Researcher: The target is a peptidase M23 domain-containing protein, with this sequence: MPAAVSAKGWRWPAQGQLIGRFVAGDPKRQGIDIAGNAGQPVLAAADGVVVYSGAGLVGYGELIIVKHSDEWLSAYAHNRRRLVGEGAQVKAGQQIAELGRTGTSRDMLHFEVRRNGKPVDPLQVLPPP

The starting minibinder is: ESERERAYRFLRAARRVIERDLEAFQRLKKEFYNPGFSESVATMIDQLIAFFLDAYRAERERQ

Predicted starting complex, target first:
């Protein structure tokens, strides 16, 4: 059974139904997808610093990347509006964006987690639903 | 200019090159990464660059 508790106190970045799962080795499935409503708060999953805030990566739409430590990084895609810029310090549970559908076909959050640069299944680090 | 601000300038430039020319990106990285970055900022750069490279490769595979 996957561990329910993250090393860094990870929290869910959005409320909603899980509609997509991580698949190792599949470049289209490097995180999870959480269905939501346009404008719904997107929250930082853990404390960190925003290291990317932009729309320059094809397929991600309006994207935020947060560095939590030398080990951990997370990404928040498809936002309709980004509320934080590069260099901003954020706390777990702080709203950083509004959920949308930029770069995708429905309102959802695409959420990725990396450990030491490698994508990992976010369900292995997020708490139980 | 702070070390972090210099890192973000590098990362903005690197992102533009990475979509077109991985070799140019690696040369740009060597120019900025070797001098003047603390270990923690260098790690941040490496983490972001790994993300950017994966995104670029994923886009190429869609085509």
């Amino acid at each position: 059974m996957p561990a329910a508790v993250s090393a860094k106190g990870w929290r869910w970045p959005a409320q909603g139904q899980l509609i997509g799962r991580f698949v190792a080795g599949d470049p289209k499935r490097q995180g999870i997808d959480i269905a939501g409503n346009a404008g719904q708060p997107v929250l930082a999953a853990a404390d960190g610093v925003v290291v990317y805030s932009g729309a320059g990566l094809v397929g991600y739409g309006e994207l935020i990347i947060v560095k939590h430590s030398d080990e951990w990084l997370s990404a928040y895609a498809h936002n309709r509006r980004r509320l934080v810029g590069e260099g901003a310090q954020v706390k777990a549970g702080q709203q950083i964006a509004e959920l949308g559908r930029t770069g995708t076909s429905r309102d959802m959050l695409h959420f990725e987690v990396r450990r030491n640069g490698k994508p990992v299944d976010p369900l292995q680090v997020l708490p139980p639903p | 200019e702070s070390e972090r601000e210099r890192a973000y300038r590098f990362l903005r430039a690197a992102r533009r090159v990475i979509e077109r020319d991985l070799e140019a990106f690696q040369r740009l990285k060597k120019e900025f990464y070797n001098p003047g970055f603390s270990e923690s900022v260098a790690t941040m750069i490496d983490q972001l660059i790994a993300f950017f490279l994966d995104a670029y490769r994923a886009e190429r595979e869609r085509q």

Modeller: All structures and binding outcomes here are computed predictions, not measurements.

Researcher: Binder Glu19 grazes target Gly56 and Leu57, and binder Ala50 grazes target Arg114 and Gly117. Might a variant with Glu19→Gln and Ala50→Gln be expected to bind more poorly?

Modeller: No; it is predicted to bind better and becomes the current lead. Gln19 has no lasting contact and Gln50 remains marginal, so neither clearly explains the gain. Elsewhere, binder Ser40 gains a hydrogen bond to target Asp70.

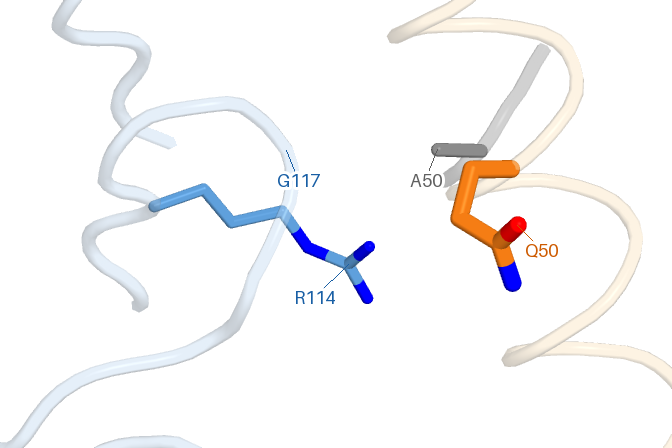
Ala50→Gln, with the old side chain gray, the new one orange, and target Arg114 and Gly117 blue. Throughout, dashed lines are the polar contacts of just the one model drawn; the text counts only contacts that most of the models share.

Researcher: Say we add Leu48→Phe and Gln50→Asn, where the leucine rests against target Val51 and Ile65 and the glutamine skims target Arg114. Gain, loss, or no real change?

Modeller: A large predicted loss, with no reliable bound arrangement. Phenylalanine may be too bulky here, though its effect is not isolated.

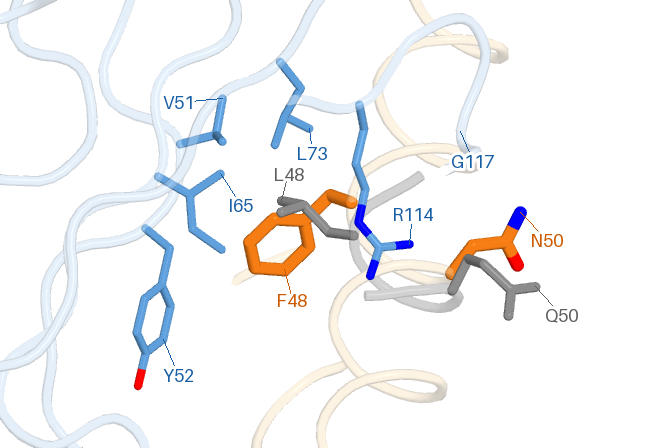
Leu48→Phe and Gln50→Asn, with target Val51, Ile65 and Arg114.

Researcher: Does Leu48→Met at that same patch improve complementarity, paired with Arg57→Tyr, whose arginine has no regular partner?

Modeller: No, modelled binding worsens. Met48 keeps the leucine's contacts and adds target Tyr52, while Tyr57 stays unengaged. Binder Ala55 and Tyr56 lose target Leu57, suggesting that the longer side chain shifts the helix.

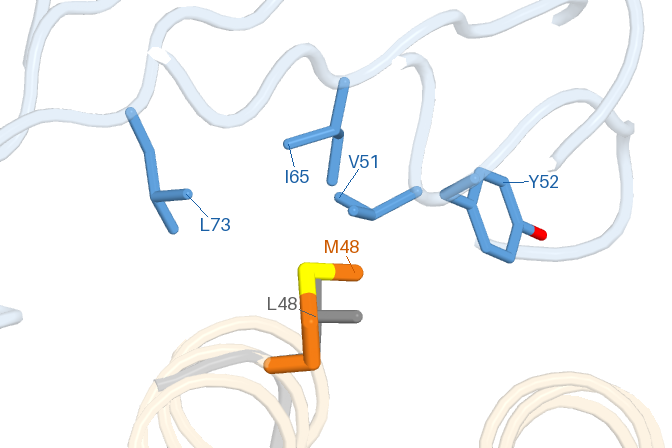
Leu48→Met, with target Val51, Tyr52 and Ile65.

Researcher: Binder Ser40 hydrogen-bonds to target Lys67 and Asp70, and binder Gln47 to that aspartate's backbone. Do Ser40→Asp and Gln47→Arg favour binding or disfavour it?

Modeller: They strongly disfavour it in the prediction. Asp40 only brushes target Lys67, and Arg47 lies against target Asn116. The lost hydrogen bonds may matter, and target Asp70 could repel the new carboxylate.

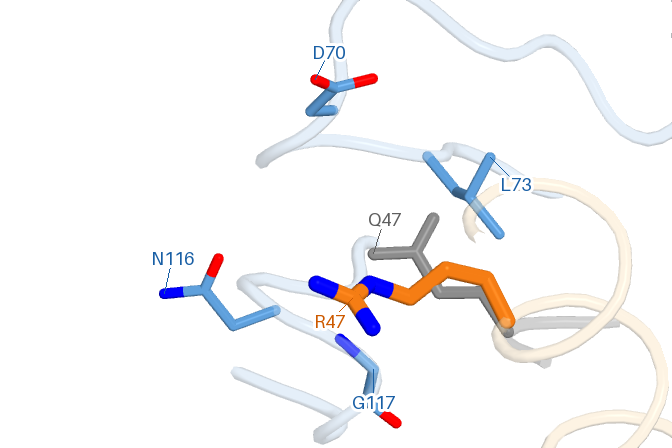
Gln47→Arg, with target Asp70 and Asn116.

Researcher: Binder Ala58 and Glu59 touch target Pro27 and Val58, respectively. Might Ala58→Pro with Glu59→Met bind more poorly?

Modeller: Yes, much poorer binding is expected. Met59 retains target Val58, but Pro58 hardly reaches target Pro27, and binder Glu61 loses it. Proline, lacking a backbone hydrogen-bond donor, probably distorts the third helix.

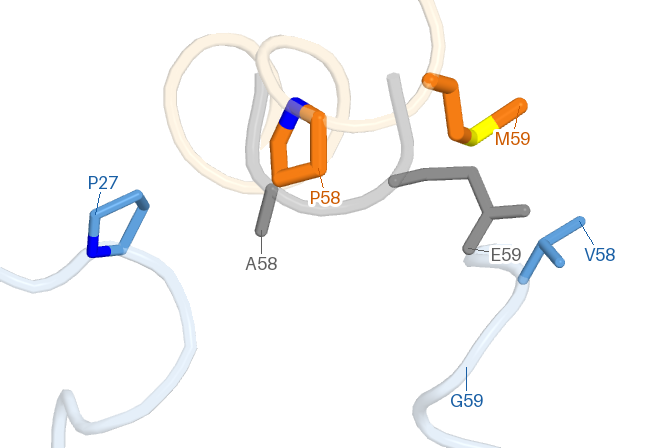
Ala58→Pro and Glu59→Met, with target Pro27 and Val58.

Researcher: Say we introduce Ala55→Leu, where alanine meets target Leu57 and Tyr60, plus Arg57→Tyr at the unengaged arginine. Gain, loss, or little change?

Modeller: A large computed loss. Leu55 keeps both partners and Tyr57 finds none, while binder Phe51 loses target Leu57 and binder Ser40 loses hydrogen bonds. The extra bulk may wedge the helix away.

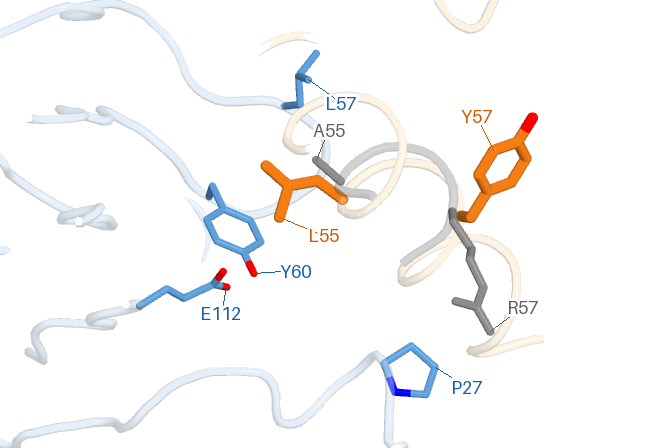
Ala55→Leu and Arg57→Tyr, with target Pro27, Leu57 and Tyr60.

Researcher: Binder Gln47 bonds to target Asp70's backbone, and binder Leu48 contacts target Val51 and Ile65. Do Gln47→Asn and Leu48→Val improve the fit?

Modeller: Yes, predicted binding improves, making this the current lead. Asn47 hydrogen-bonds to target Gly117's backbone, Val48 touches its patch only lightly, and binder Phe51 gains target Leu63. The shorter pair may let the helix settle better, though neither earns the credit alone.

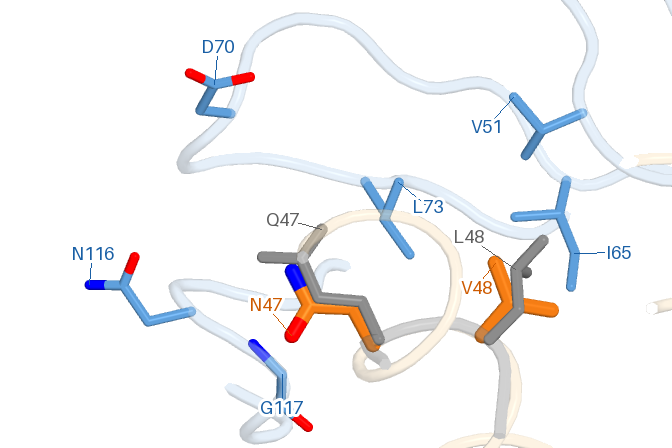
Gln47→Asn and Leu48→Val, with target Val51, Ile65, Asp70 and Gly117.

Researcher: Binder Arg12 forms a salt bridge with target Glu86 and bonds to target Ser53's backbone. Does Arg12→Phe favour binding when Asn47→Arg also replaces the partner of target Gly117?

Modeller: The pair is predicted to disfavour it. Phe12 makes only glancing contacts, and Arg47 leans on target Leu73 and Asn116. That packing probably cannot replace the lost polar bonds.

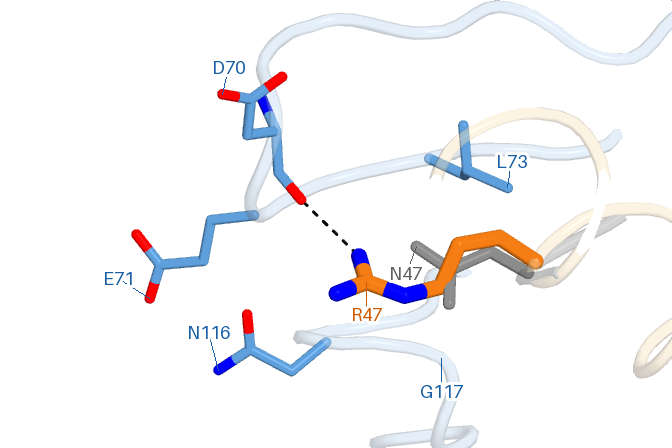
Asn47→Arg, with target Leu73, Asn116 and Gly117.

Researcher: Binder Arg15 hydrogen-bonds to target Tyr52, Ala55 and Gly56, while binder Phe51 nestles among target Leu57, Tyr60, Leu63, Ile65, Ala75, Glu112 and Arg114. Might Arg15→Leu with Phe51→Met bind more poorly?

Modeller: No; similar binding is expected, so the current lead stays. Leu15 preserves packing without the hydrogen bonds, and flexible Met51 reaches most of the pocket. New bonds from binder Gln19 to the backbone of target Gly56 and Val58 may compensate.

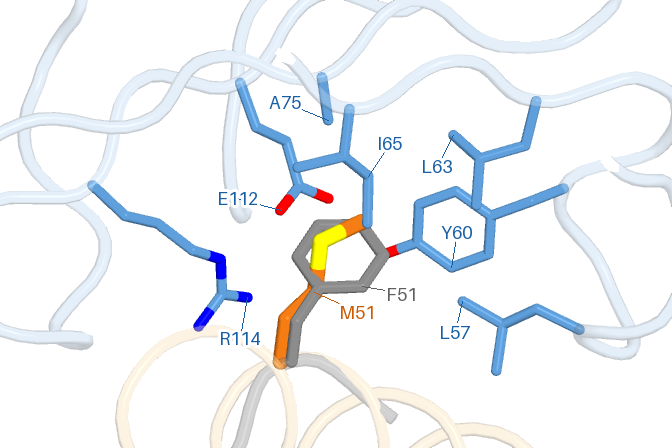
Phe51→Met, with target Tyr60, Leu63, Ile65 and Ala75.

Researcher: Say we make Arg12→Lys at the bridge to target Glu86, and Glu59→Pro at the contact with target Val58. Gain, loss, or neither?

Modeller: No real change is predicted, and neither is kept. Lys12 preserves arginine's polar bonds and adds target Tyr52. Pro59 leaves target Val58, but binder Arg60 gains target Gly59, Tyr60 and His78, perhaps offsetting that.

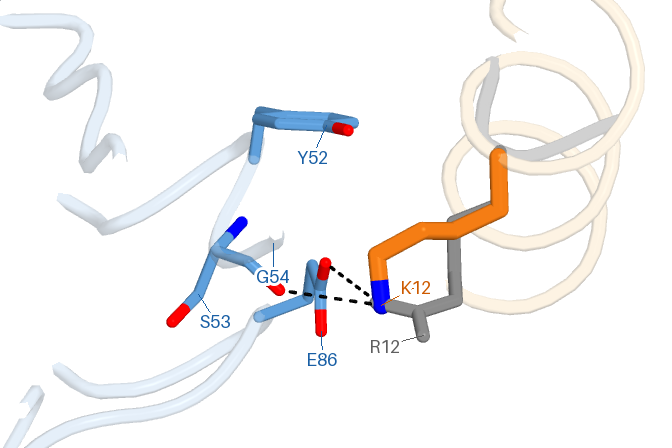
Arg12→Lys, with target Tyr52, Ser53 and Glu86.

Researcher: Binder Phe51 fills the pocket around target Ile65, and binder Glu61 touches target Pro27. Do Phe51→Pro and Glu61→Gln improve complementarity?

Modeller: No, computed binding worsens sharply, and the binder cannot be placed with confidence. Proline likely both empties the pocket and disrupts the helix.

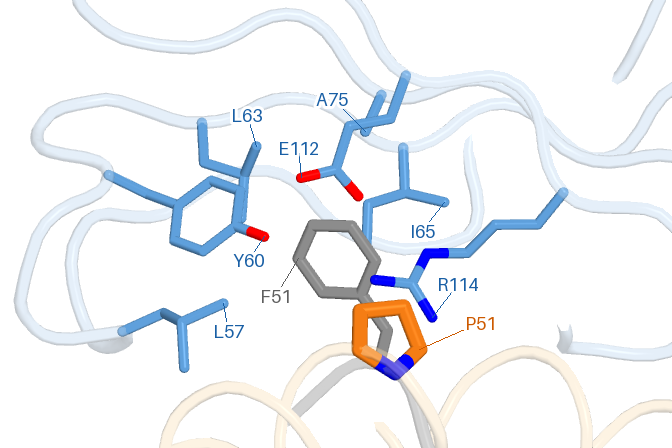
Phe51→Pro, with target Tyr60, Ile65 and Arg114.

Researcher: Binder Tyr8 lies against target Val51, Glu86 and Gly87. Does Tyr8→Phe, with Phe51→Trp in the pocket, favour binding or disfavour it?

Modeller: It disfavours modelled binding. Phe8 keeps the same neighbours. Trp51 hydrogen-bonds to target Tyr60 and Glu112 but loses target Leu57 and Leu63, suggesting that the larger ring fits the hydrophobic lining less well.

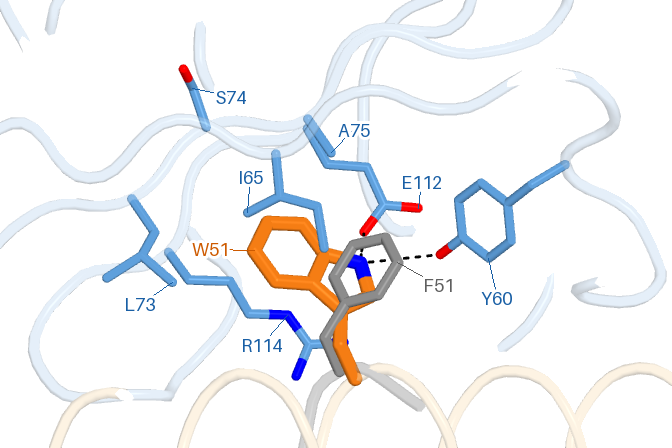
Phe51→Trp, with target Tyr60, Ile65 and Glu112.

Researcher: Binder Tyr8 and Arg12 both engage target Glu86 from the first helix. Might Tyr8→Val with Arg12→Asn bind more poorly?

Modeller: Yes, far poorer binding is expected. Val8 loses target Val51 and Gly87. Asn12 hydrogen-bonds to target Glu86, but the salt bridge and the bond to target Ser53 disappear. Both replacements may be too short to cover this surface.

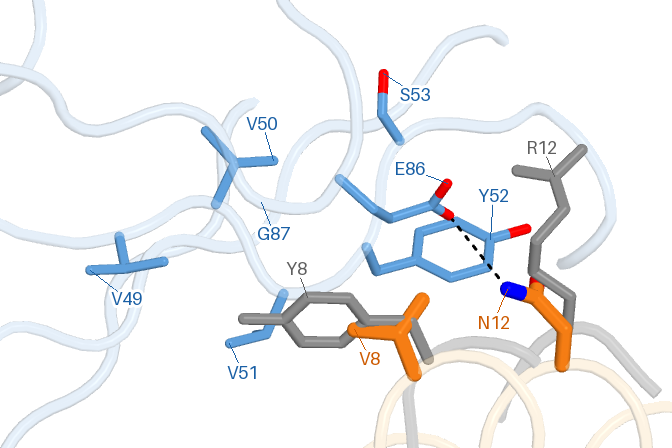
Tyr8→Val and Arg12→Asn, with target Val51, Ser53 and Glu86.

Researcher: Say we engineer Arg12→Pro and Glu61→Ala, replacing partners of target Glu86 and Pro27. Gain, loss, or no real change?

Modeller: A large predicted loss, leaving no trustworthy complex. Proline cannot form the salt bridge and probably kinks the first helix.

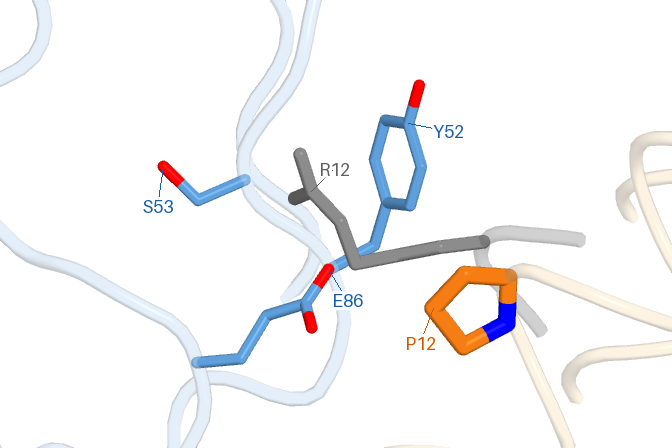
Arg12→Pro, with target Tyr52, Ser53 and Glu86.

Researcher: Binder Phe52 presses against target Tyr52 and Leu57, and binder Arg57 now brushes target Pro27. Do Phe52→Leu and Arg57→Ile improve the fit?

Modeller: No, predicted binding is much worse. Leu52 retains only target Leu57, Ile57 has no stable partner, and binder Arg15 loses target Gly56 and Leu57. A looser hold on that loop may contribute.

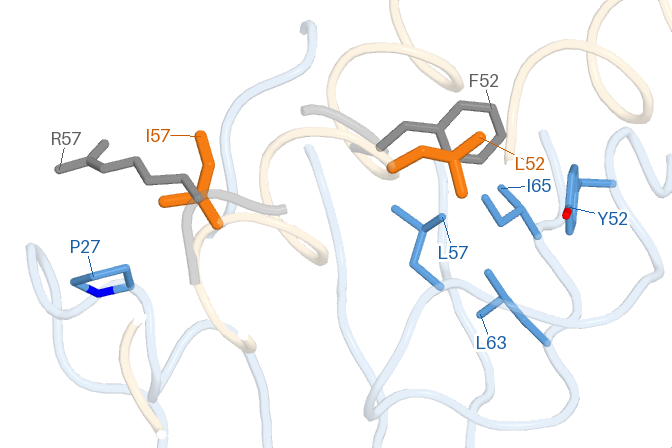
Phe52→Leu and Arg57→Ile, with target Pro27, Tyr52 and Leu57.

Researcher: Binder Asp54 forms a salt bridge with target Arg114, and binder Arg62 touches target Lys28. Do Asp54→Ser and Arg62→Tyr favour binding or disfavour it?

Modeller: They are expected to disfavour it. Ser54 hydrogen-bonds to target Arg114, while Tyr62 disengages. A neutral hydroxyl is probably a poor substitute for the charge pairing.

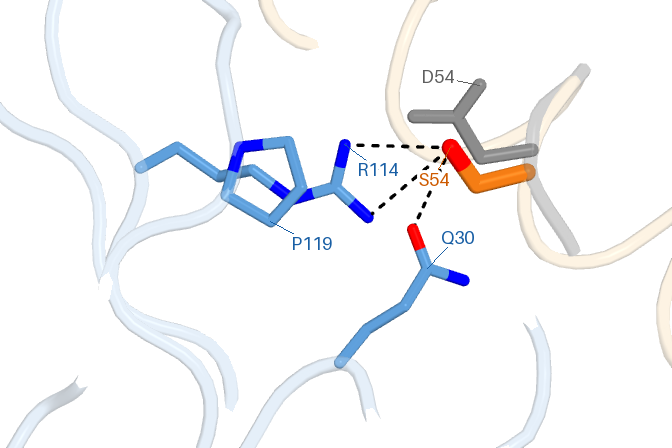
Asp54→Ser, with target Gln30, Arg114 and Pro119.

Researcher: Binder Arg15 and Phe52 both contact target Tyr52 and Leu57. Might Arg15→Ser with Phe52→Leu bind more poorly?

Modeller: No; predicted binding is similar, and the current lead stands. Ser15 keeps both partners, Leu52 keeps target Leu57, and binder Gln19 gains target Leu57 and Val58. Leu52 is thus tolerable here: either these contacts compensate, or the earlier loss owes more to Arg57→Ile.

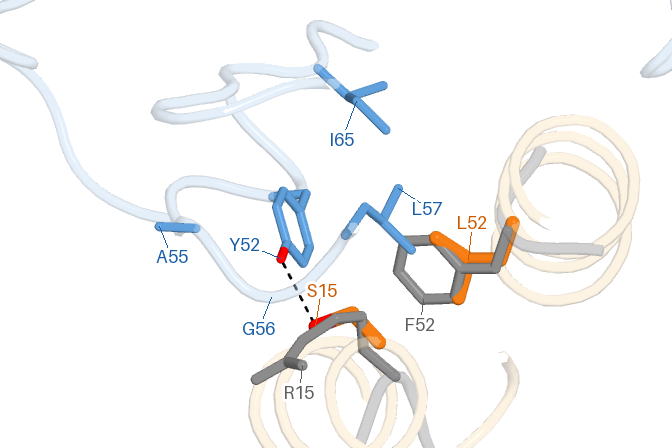
Arg15→Ser and Phe52→Leu, with target Tyr52 and Leu57.

Researcher: Say we combine Arg12→Met, at the bridge to target Glu86, with Val48→Ile, where valine skims target Val51, Ile65 and Leu73. Gain, loss, or neither?

Modeller: A large modelled loss. Met12 touches target Tyr52 without polar bonds. Ile48 sits against target Val51 and Leu73, while binder Ser40 loses its hydrogen bonds. Lost polarity and added bulk may both contribute.

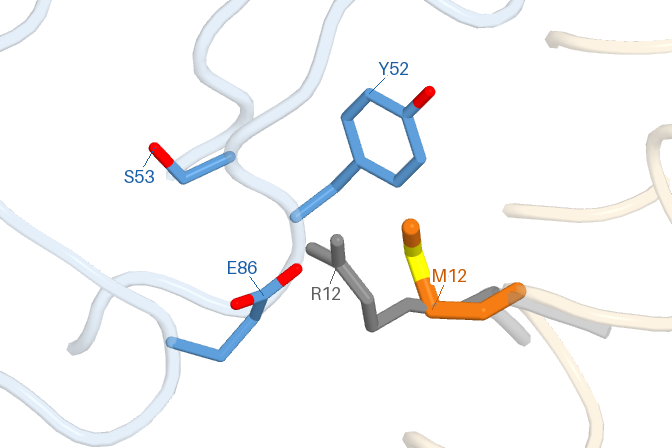
Arg12→Met, with target Tyr52, Ser53 and Glu86.

Researcher: Binder Arg4 has no persistent contact, while binder Arg12 holds target Ser53 and Glu86. Do Arg4→Ala and Arg12→His improve complementarity?

Modeller: Yes, predicted binding improves, and this becomes the current lead. Ala4 stays unengaged. His12 rests against target Tyr52 and Glu86 and hydrogen-bonds to the latter. A polar ring may suit this mixed surface, although Ala4 could contribute by stabilising the helix.

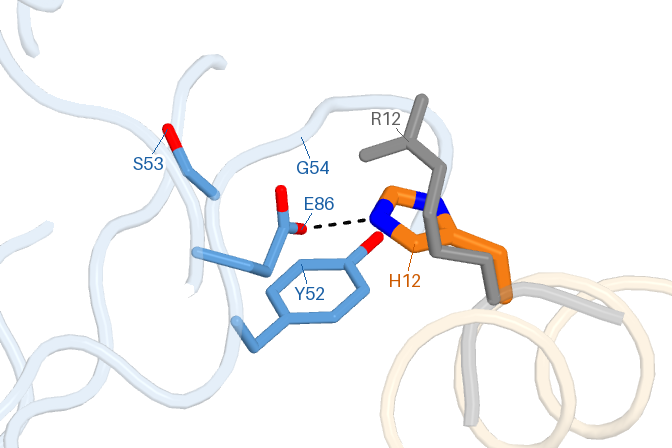
Arg12→His, with target Tyr52 and Glu86.

Researcher: Which design is best overall?

Modeller: That variant, which carries Arg4→Ala, Arg12→His, Glu19→Gln, Gln47→Asn, Leu48→Val and Ala50→Gln. It is predicted to bind far better than the start, with a confidently modelled interface. Its sequence is: ESEAERAYRFLHAARRVIQRDLEAFQRLKKEFYNPGFSESVATMIDNVIQFFLDAYRAERERQ

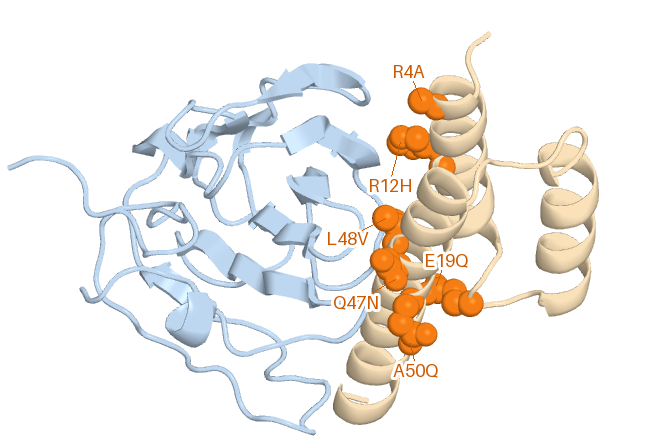
The final complex, with the target pale blue, the binder pale orange and the changed side chains as orange spheres.

Researcher: What does this target want from a binder?

Modeller: Because the mutations come in pairs, preferences at single positions are inferences. On the binder's third helix, the predictions favour Phe51 in the pocket lined by target Leu57, Tyr60, Leu63 and Ile65. Methionine appears tolerable there, tryptophan less so. Around it, they favour hydrophobic packing at binder position 52 and compact residues at 48 and 55. Polar anchors flank this core: binder Ser40 to target Lys67 and Asp70, binder Asn47 to target Gly117, and binder Asp54 to target Arg114.

On the first helix, they favour an aromatic residue at 8 and a side chain at 12 that bonds to target Glu86 while reaching target Tyr52 or Ser53, as histidine, arginine and lysine do. Binder position 15 seems more forgiving, provided it still covers target Tyr52 and Leu57.

In the binder, the predictions argue against proline at 12, 51 or 58, nonpolar residues at 12, aspartate at 40, arginine at 47, and extra bulk at 48 or 55.